User: A tyrosine sits in a loop just after two glycines, at a site on a DUF3846 domain-containing protein from Enterobacteriaceae. The binder is a nanobody, and both chains are numbered sequentially.

Target: MALLISADDRITRLSPLDLEGSRDNDGAFSLADMQQLVGGYIEAVKLNPVIVHENIRYCWLIINEEGKLLSLPVNKNATLLVKSVISPGDYIVGNALMLEETEFQ

Starting nanobody: EVQLVESGGGQVETGGSLRLSCQASGSFSSKTVFAWFRQRPGKEREFVATIGSTDAYITYGSSVKGRFTISRDNAKSTVYLQMNSLKPEDTAVYYCYAVYWREQSWGQGTQVTVSS

Backbone model:
């Protein structure tokens, strides 16, 4: 179960099985569906260490590859959740999708 | 490749409303993501709204949430931005944006001017 952290402060749990384009994708989100969720080209960031939130181990952060170039809004919730794996003073912009290990191929 | 043409810009008084249209043509899908961005005079381009294939994939910038509504009509290949309760700080060039797979496109922009 993935975590969608919207830049407009919504946090939603989401499964590939809930999306028509991803339900037949071996438990992973399709590229097209990830683009839907982040609003553009994707960048996949491996979370090291993994982020444990509500007993789920998140291994991947999916964000808009051009988010800072496009001046997407700062995502305060996502920035706080991944603080341990980004540089001090860095931040996440736009919608962020946190994935379990098998949800990204 | 998607081609995008914006229309509906113009001058309107504070508190007024305006509806922008973005006509999409060429090769695109119901899964193409559309967005609106704007650029105020002397400022960097900023995000306004995005829409995917359903309203579950809609996100607004904080400065426009509650006042602006993005929508799409796939039968007409058109994306709309309904702008209500307009303020002088909404004065900007508004750009339509589309992305699907490895392709992205920008429109030419349409000017919106909100007078005091």

Reply: That is the target's Y41, which meets the binder's CDR3. Every structure and outcome here is computed, with no experiment to check it.

User: Binder K31 in CDR1 makes a salt bridge with target D33 and a backbone hydrogen bond to Q36, while T50 in CDR2 grazes G39. What happens to binding with K31Y and T50S?

Reply: Predicted binding stays put, so neither is kept. Y31 retains the backbone bond and rests against target A32 and Q36, perhaps offsetting the lost salt bridge. S50 makes no lasting contact.

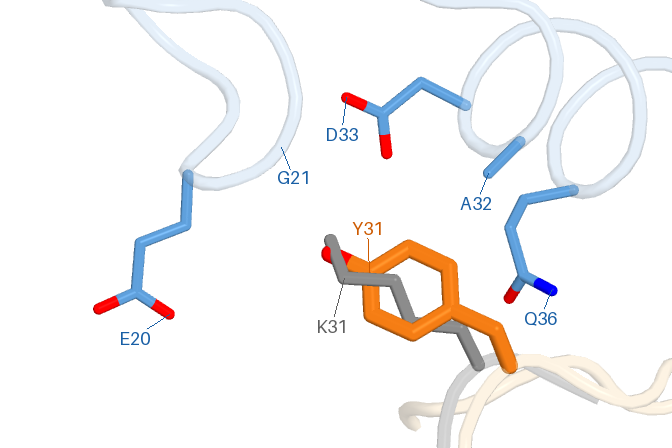
K31Y near target A32, D33 and Q36, with the old side chain gray, the new one orange and target residues blue. Only one of the repeated predictions is pictured each time, with dashes for its possible hydrogen bonds; some don't hold up in repeat predictions, and the text doesn't count them.

User: How do A56I and Q104R change affinity? A56 in CDR2 brushes target R10, and Q104 in CDR3 lies against Y41, with a backbone hydrogen bond to it.

Reply: They probably raise it, and this variant becomes the running best. R104 loses that bond but stays against Y41 and forms a salt bridge with target E66, while I56 finds no stable partner. The charge pair is the likelier cause, though both changed together.

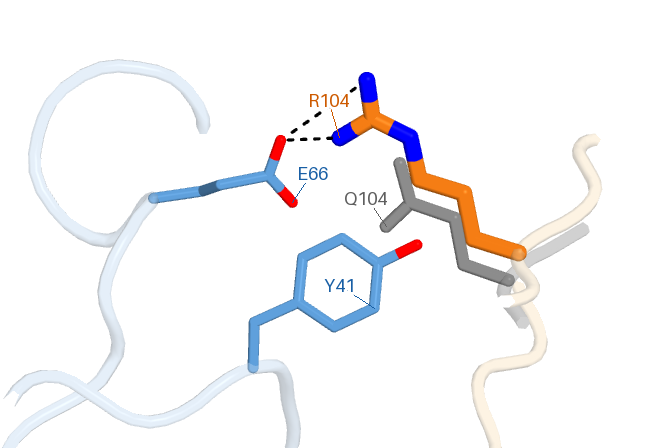
Q104R beside target Y41 and E66.

User: V33 in CDR1 sits against target Q36 and G39. W101 in CDR3 contacts L31 and makes a backbone hydrogen bond to Q35. Do V33Q and W101N favour binding?

Reply: They strongly disfavour it in the prediction, which finds no reliable placement for the binder. Turning two hydrophobic contacts polar may be the cause.

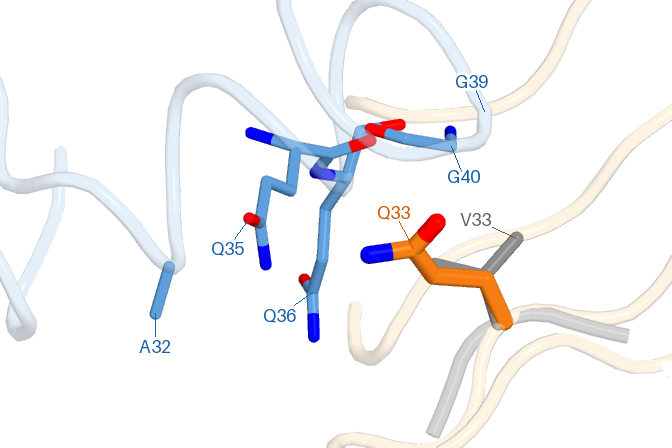
V33Q near target Q35, Q36 and G39.

User: Would V33L and W101S, at those same contacts, mature affinity?

Reply: No, they erode predicted affinity. L33 keeps valine's partners and S101 keeps the backbone bond, but the contact with target L31 goes, as does binder V99's with G40. Serine probably cannot replace the broad ring, although the larger leucine may share the blame.

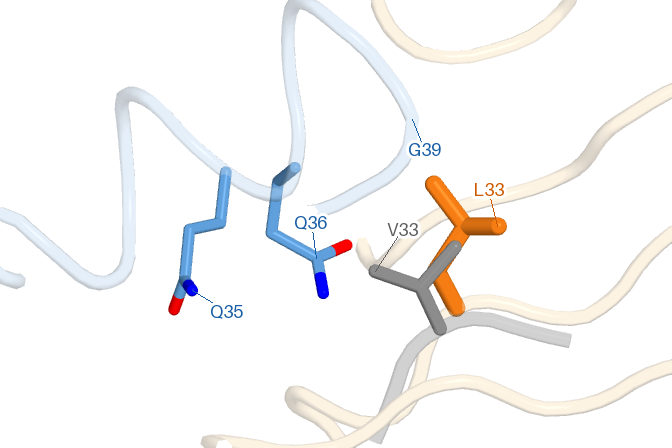
V33L beside target Q35, Q36 and G39.

User: T59 in CDR2 hydrogen-bonds to target N95. How does T59E alter the interaction?

Reply: The modelled interaction is greatly diminished, with no dependable bound arrangement. Glutamate is longer and brings negative charge near target D8, so it plausibly both disrupts the bond and repels its neighbour.

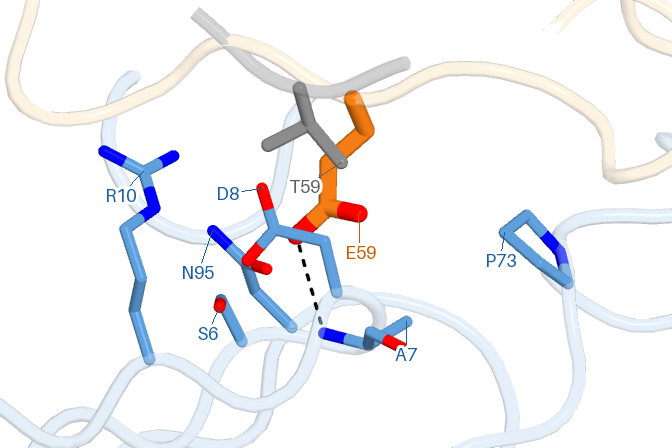
T59E near target D8, R10 and N95.

User: R102 in CDR3 makes a backbone hydrogen bond to target Y41. What happens with R102T?

Reply: Predicted binding decreases, and the binder's placement becomes uncertain. A backbone bond does not explain a need for arginine, so its charge or its effect on loop shape may matter.

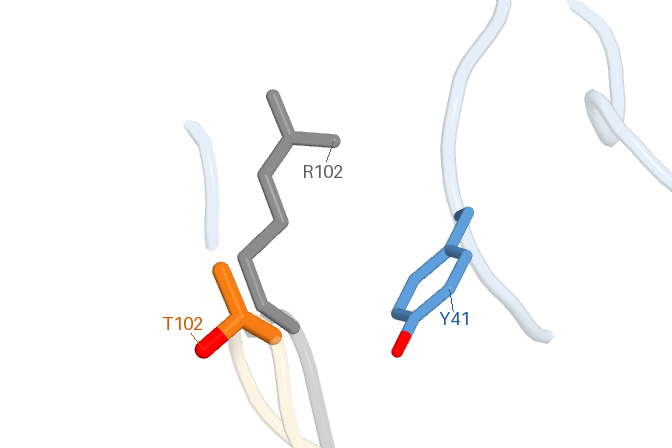
R102T beside target Y41.

User: How does R104I change affinity, given R104's contacts with target Y41 and E66?

Reply: It probably lowers it sharply, and no convincing complex emerges. Isoleucine cannot pair with E66, which supports a role for the salt bridge.

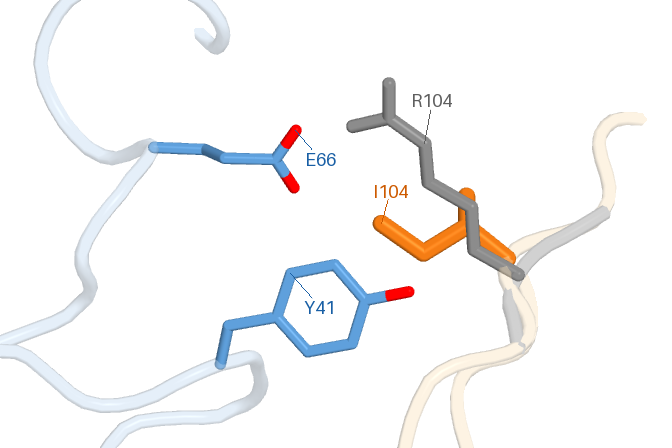
R104I near target Y41 and E66.

User: T32 in CDR1 skims target Q36, and Y57 in CDR2 rests on L37. Do T32A and Y57F favour binding or disfavour it?

Reply: Neither, the predictions suggest, so the running best stands. A32 still only skims Q36. F57 reaches target L19 and Q36 as well as L37, but the pair gains nothing clear from it.

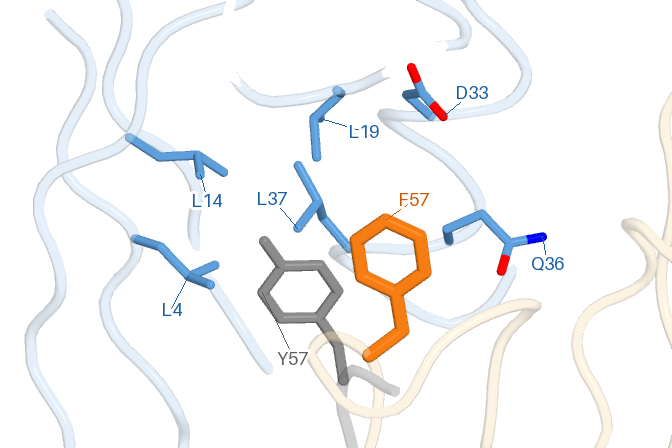
Y57F among target L19, Q36 and L37.

User: Would Y57F with E103S mature affinity? Y57 again starts on target L37, and E103 in CDR3 only brushes Y41.

Reply: Yes, predicted affinity rises, making this the running best. F57 contacts L19, Q36 and L37, S103 has no persistent partner, and binder K31 loses its backbone bond to Q36. Removing a negative charge may help on a loop that approaches target E66.

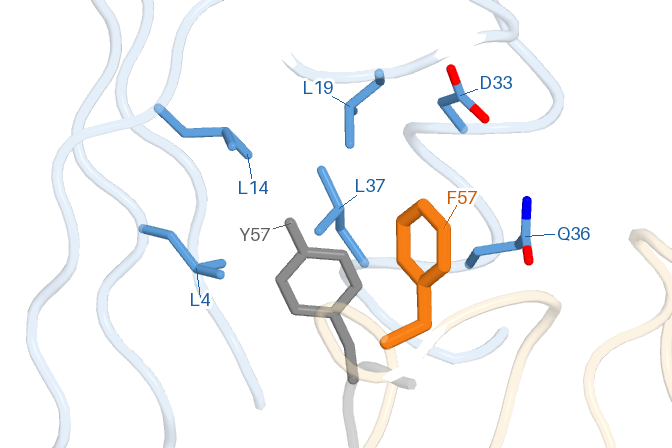
Y57F, from the variant with E103S, beside target L19, Q36 and L37.

User: How does F57Y, restoring the hydroxyl among those three target residues, alter the interaction?

Reply: It leaves the modelled interaction about the same, and F57 stays. Tyrosine keeps Q36 and L37 but loses L19. Since either ring serves, E103S probably supplied most of the previous gain.

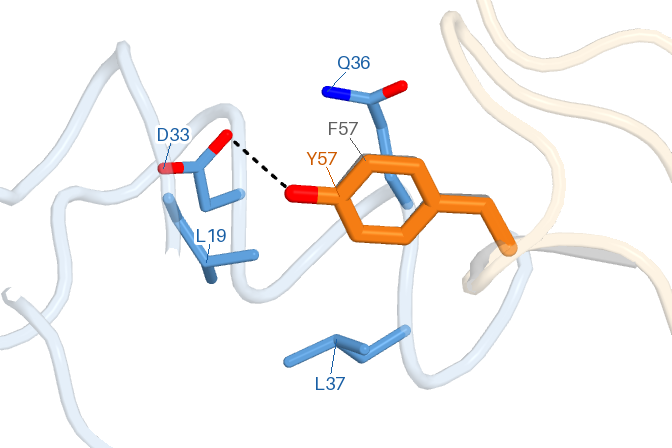
F57Y near target L19, Q36 and L37.

User: What happens with V33M and F57W? V33 touches target Q36 and G39, and F57 touches L19, Q36 and L37.

Reply: Predicted binding falls steeply. M33 keeps the same partners, while W57 leaves Q36 and adds target L4 and L14. Binder K31 regains its backbone bond, but K65 no longer nestles against target D8. The extra bulk may shift the binder, and either substitution could be responsible.

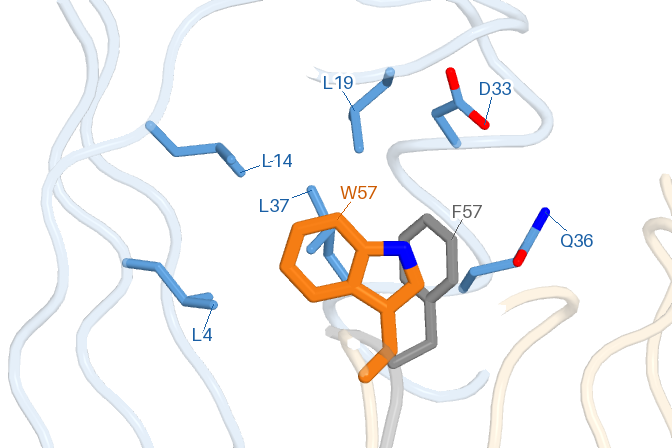
F57W among target L4, L14, L19 and L37.

User: In CDR2, G52 grazes target Q36 and I58 makes a backbone hydrogen bond to R10. How do G52D and I58L change affinity?

Reply: They probably lower it greatly, leaving no trustworthy docking. Aspartate may crowd a spot where glycine fits, or leucine may unsettle the bonded backbone.

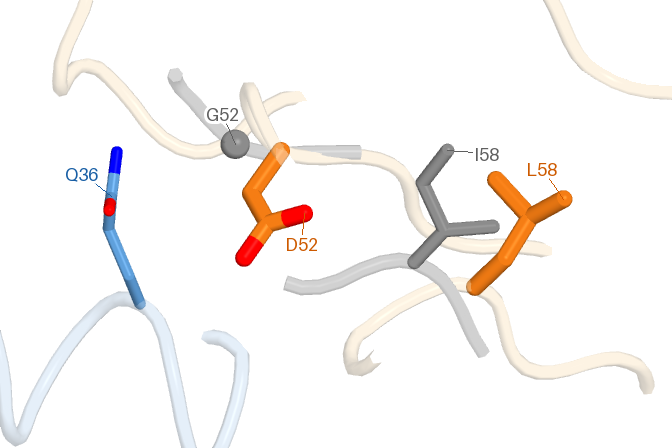
I58L and G52D, with target Q36.

User: T54 in CDR2 has no regular contact with the target. Does T54G favour binding?

Reply: It favours predicted binding and joins the running best. G54 has no lasting partner either, so contacts do not explain the gain. Glycine may let the loop turn more comfortably.

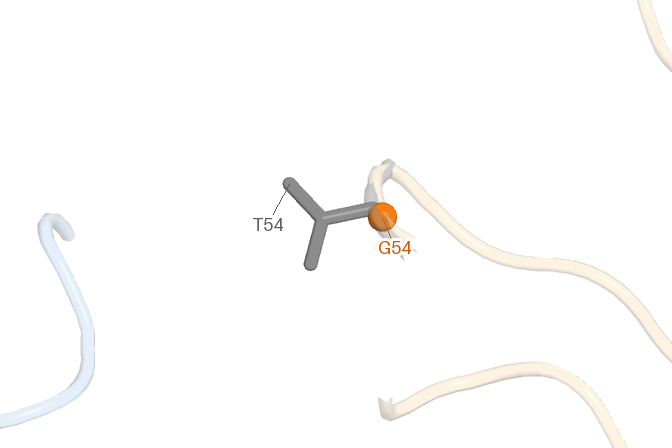
T54G, with no target residue close enough to draw.

User: F28 in CDR1 also sits clear of the target. Would F28Y mature affinity?

Reply: No, predicted affinity stays flat, and F28 remains. The added hydroxyl finds nothing on the target to engage.

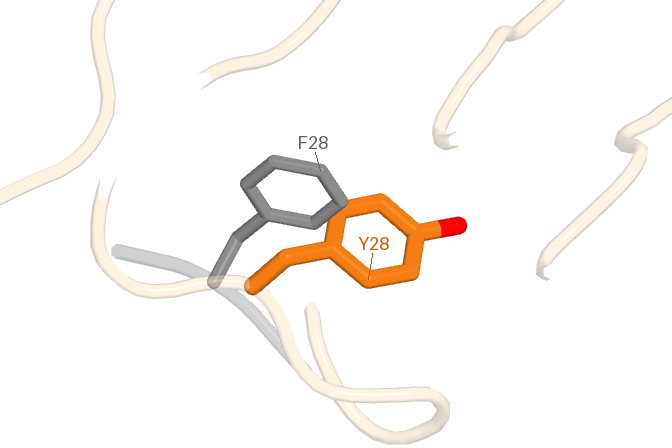
F28Y, with no target residue near enough to show.

User: F57 lies against target L19, Q36 and L37, and R102 has its backbone bond to Y41. How do F57H and R102N alter the interaction?

Reply: The computed interaction is diminished. H57 loses L19, N102 keeps the backbone bond, and binder I56 now touches L37. Tyrosine lost L19 without penalty, so histidine's polarity or the missing arginine is a likelier cause.

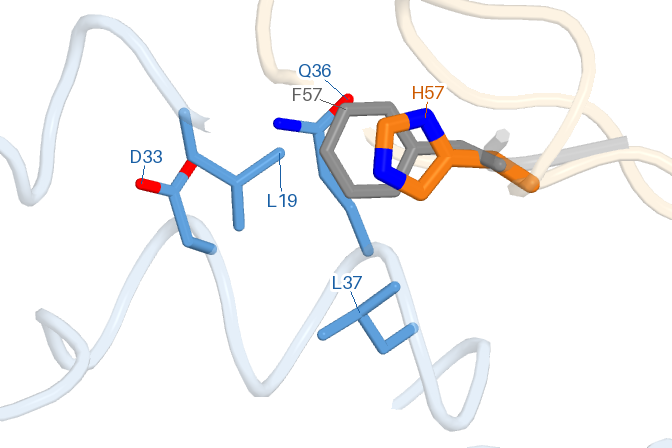
F57H near target L19, Q36 and L37.

User: I58 has its backbone bond to target R10, and V99 in CDR3 sits against G40 and Y41. What happens with I58R and V99L?

Reply: Predicted binding drops heavily. R58 keeps the bond and L99 adds target Q35, but binder K65 loses its salt bridge with D8 and moves away from R10. Arginine may repel R10, or leucine may overfill its space.

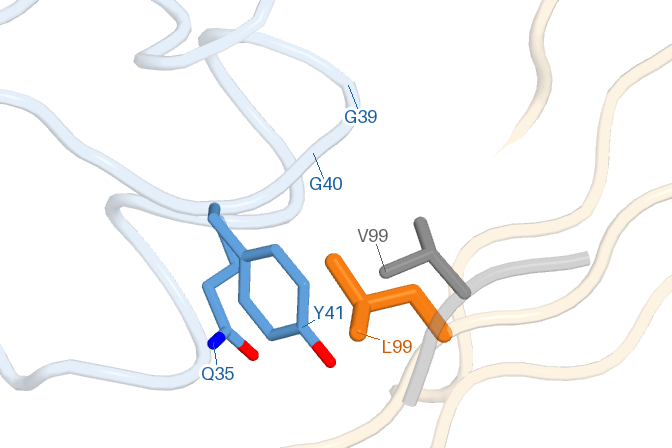
V99L beside target Q35, G40 and Y41.

User: Which design is best overall, and what does this target want?

Reply: The best carries T54G, A56I, Y57F, E103S and Q104R. It is predicted to bind far better than the start, with moderate confidence in its interface.

Final nanobody: EVQLVESGGGQVETGGSLRLSCQASGSFSSKTVFAWFRQRPGKEREFVATIGSGDIFITYGSSVKGRFTISRDNAKSTVYLQMNSLKPEDTAVYYCYAVYWRSRSWGQGTQVTVSS

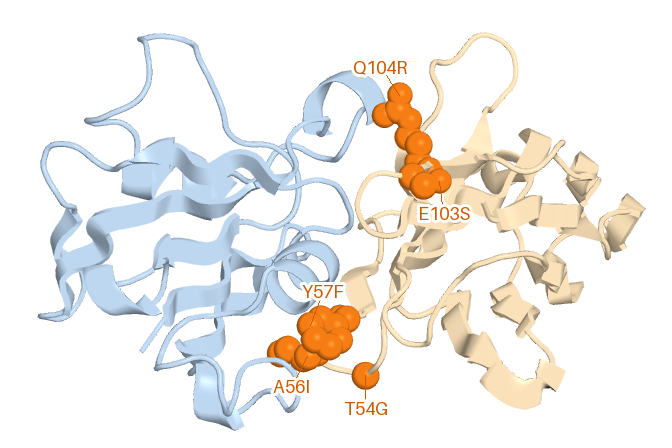
The final complex, with the target pale blue, the binder pale orange and the changed side chains as orange spheres.

The predictions favour a CDR3 whose backbone bonds to target Y41, with arginine at binder 104 facing E66, arginine retained at 102 and serine rather than glutamate at 103. In CDR2 they favour phenylalanine or tyrosine at 57 against target L37, threonine at 59 for N95, and glycine at 54. Binder F37, F47, Y97 and W106 cover the target's L70, L72 and P73 patch, and K65 pairs with D8, though none of these five is varied.

Judging only from paired substitutions, it seems safest to keep the binder's compact V33 and V99 beside the target's glycines, W101 against L31, and G52 and I58 in CDR2. The predictions argue against an acid at 59, losing either CDR3 arginine, and adding bulk merely to gain contacts.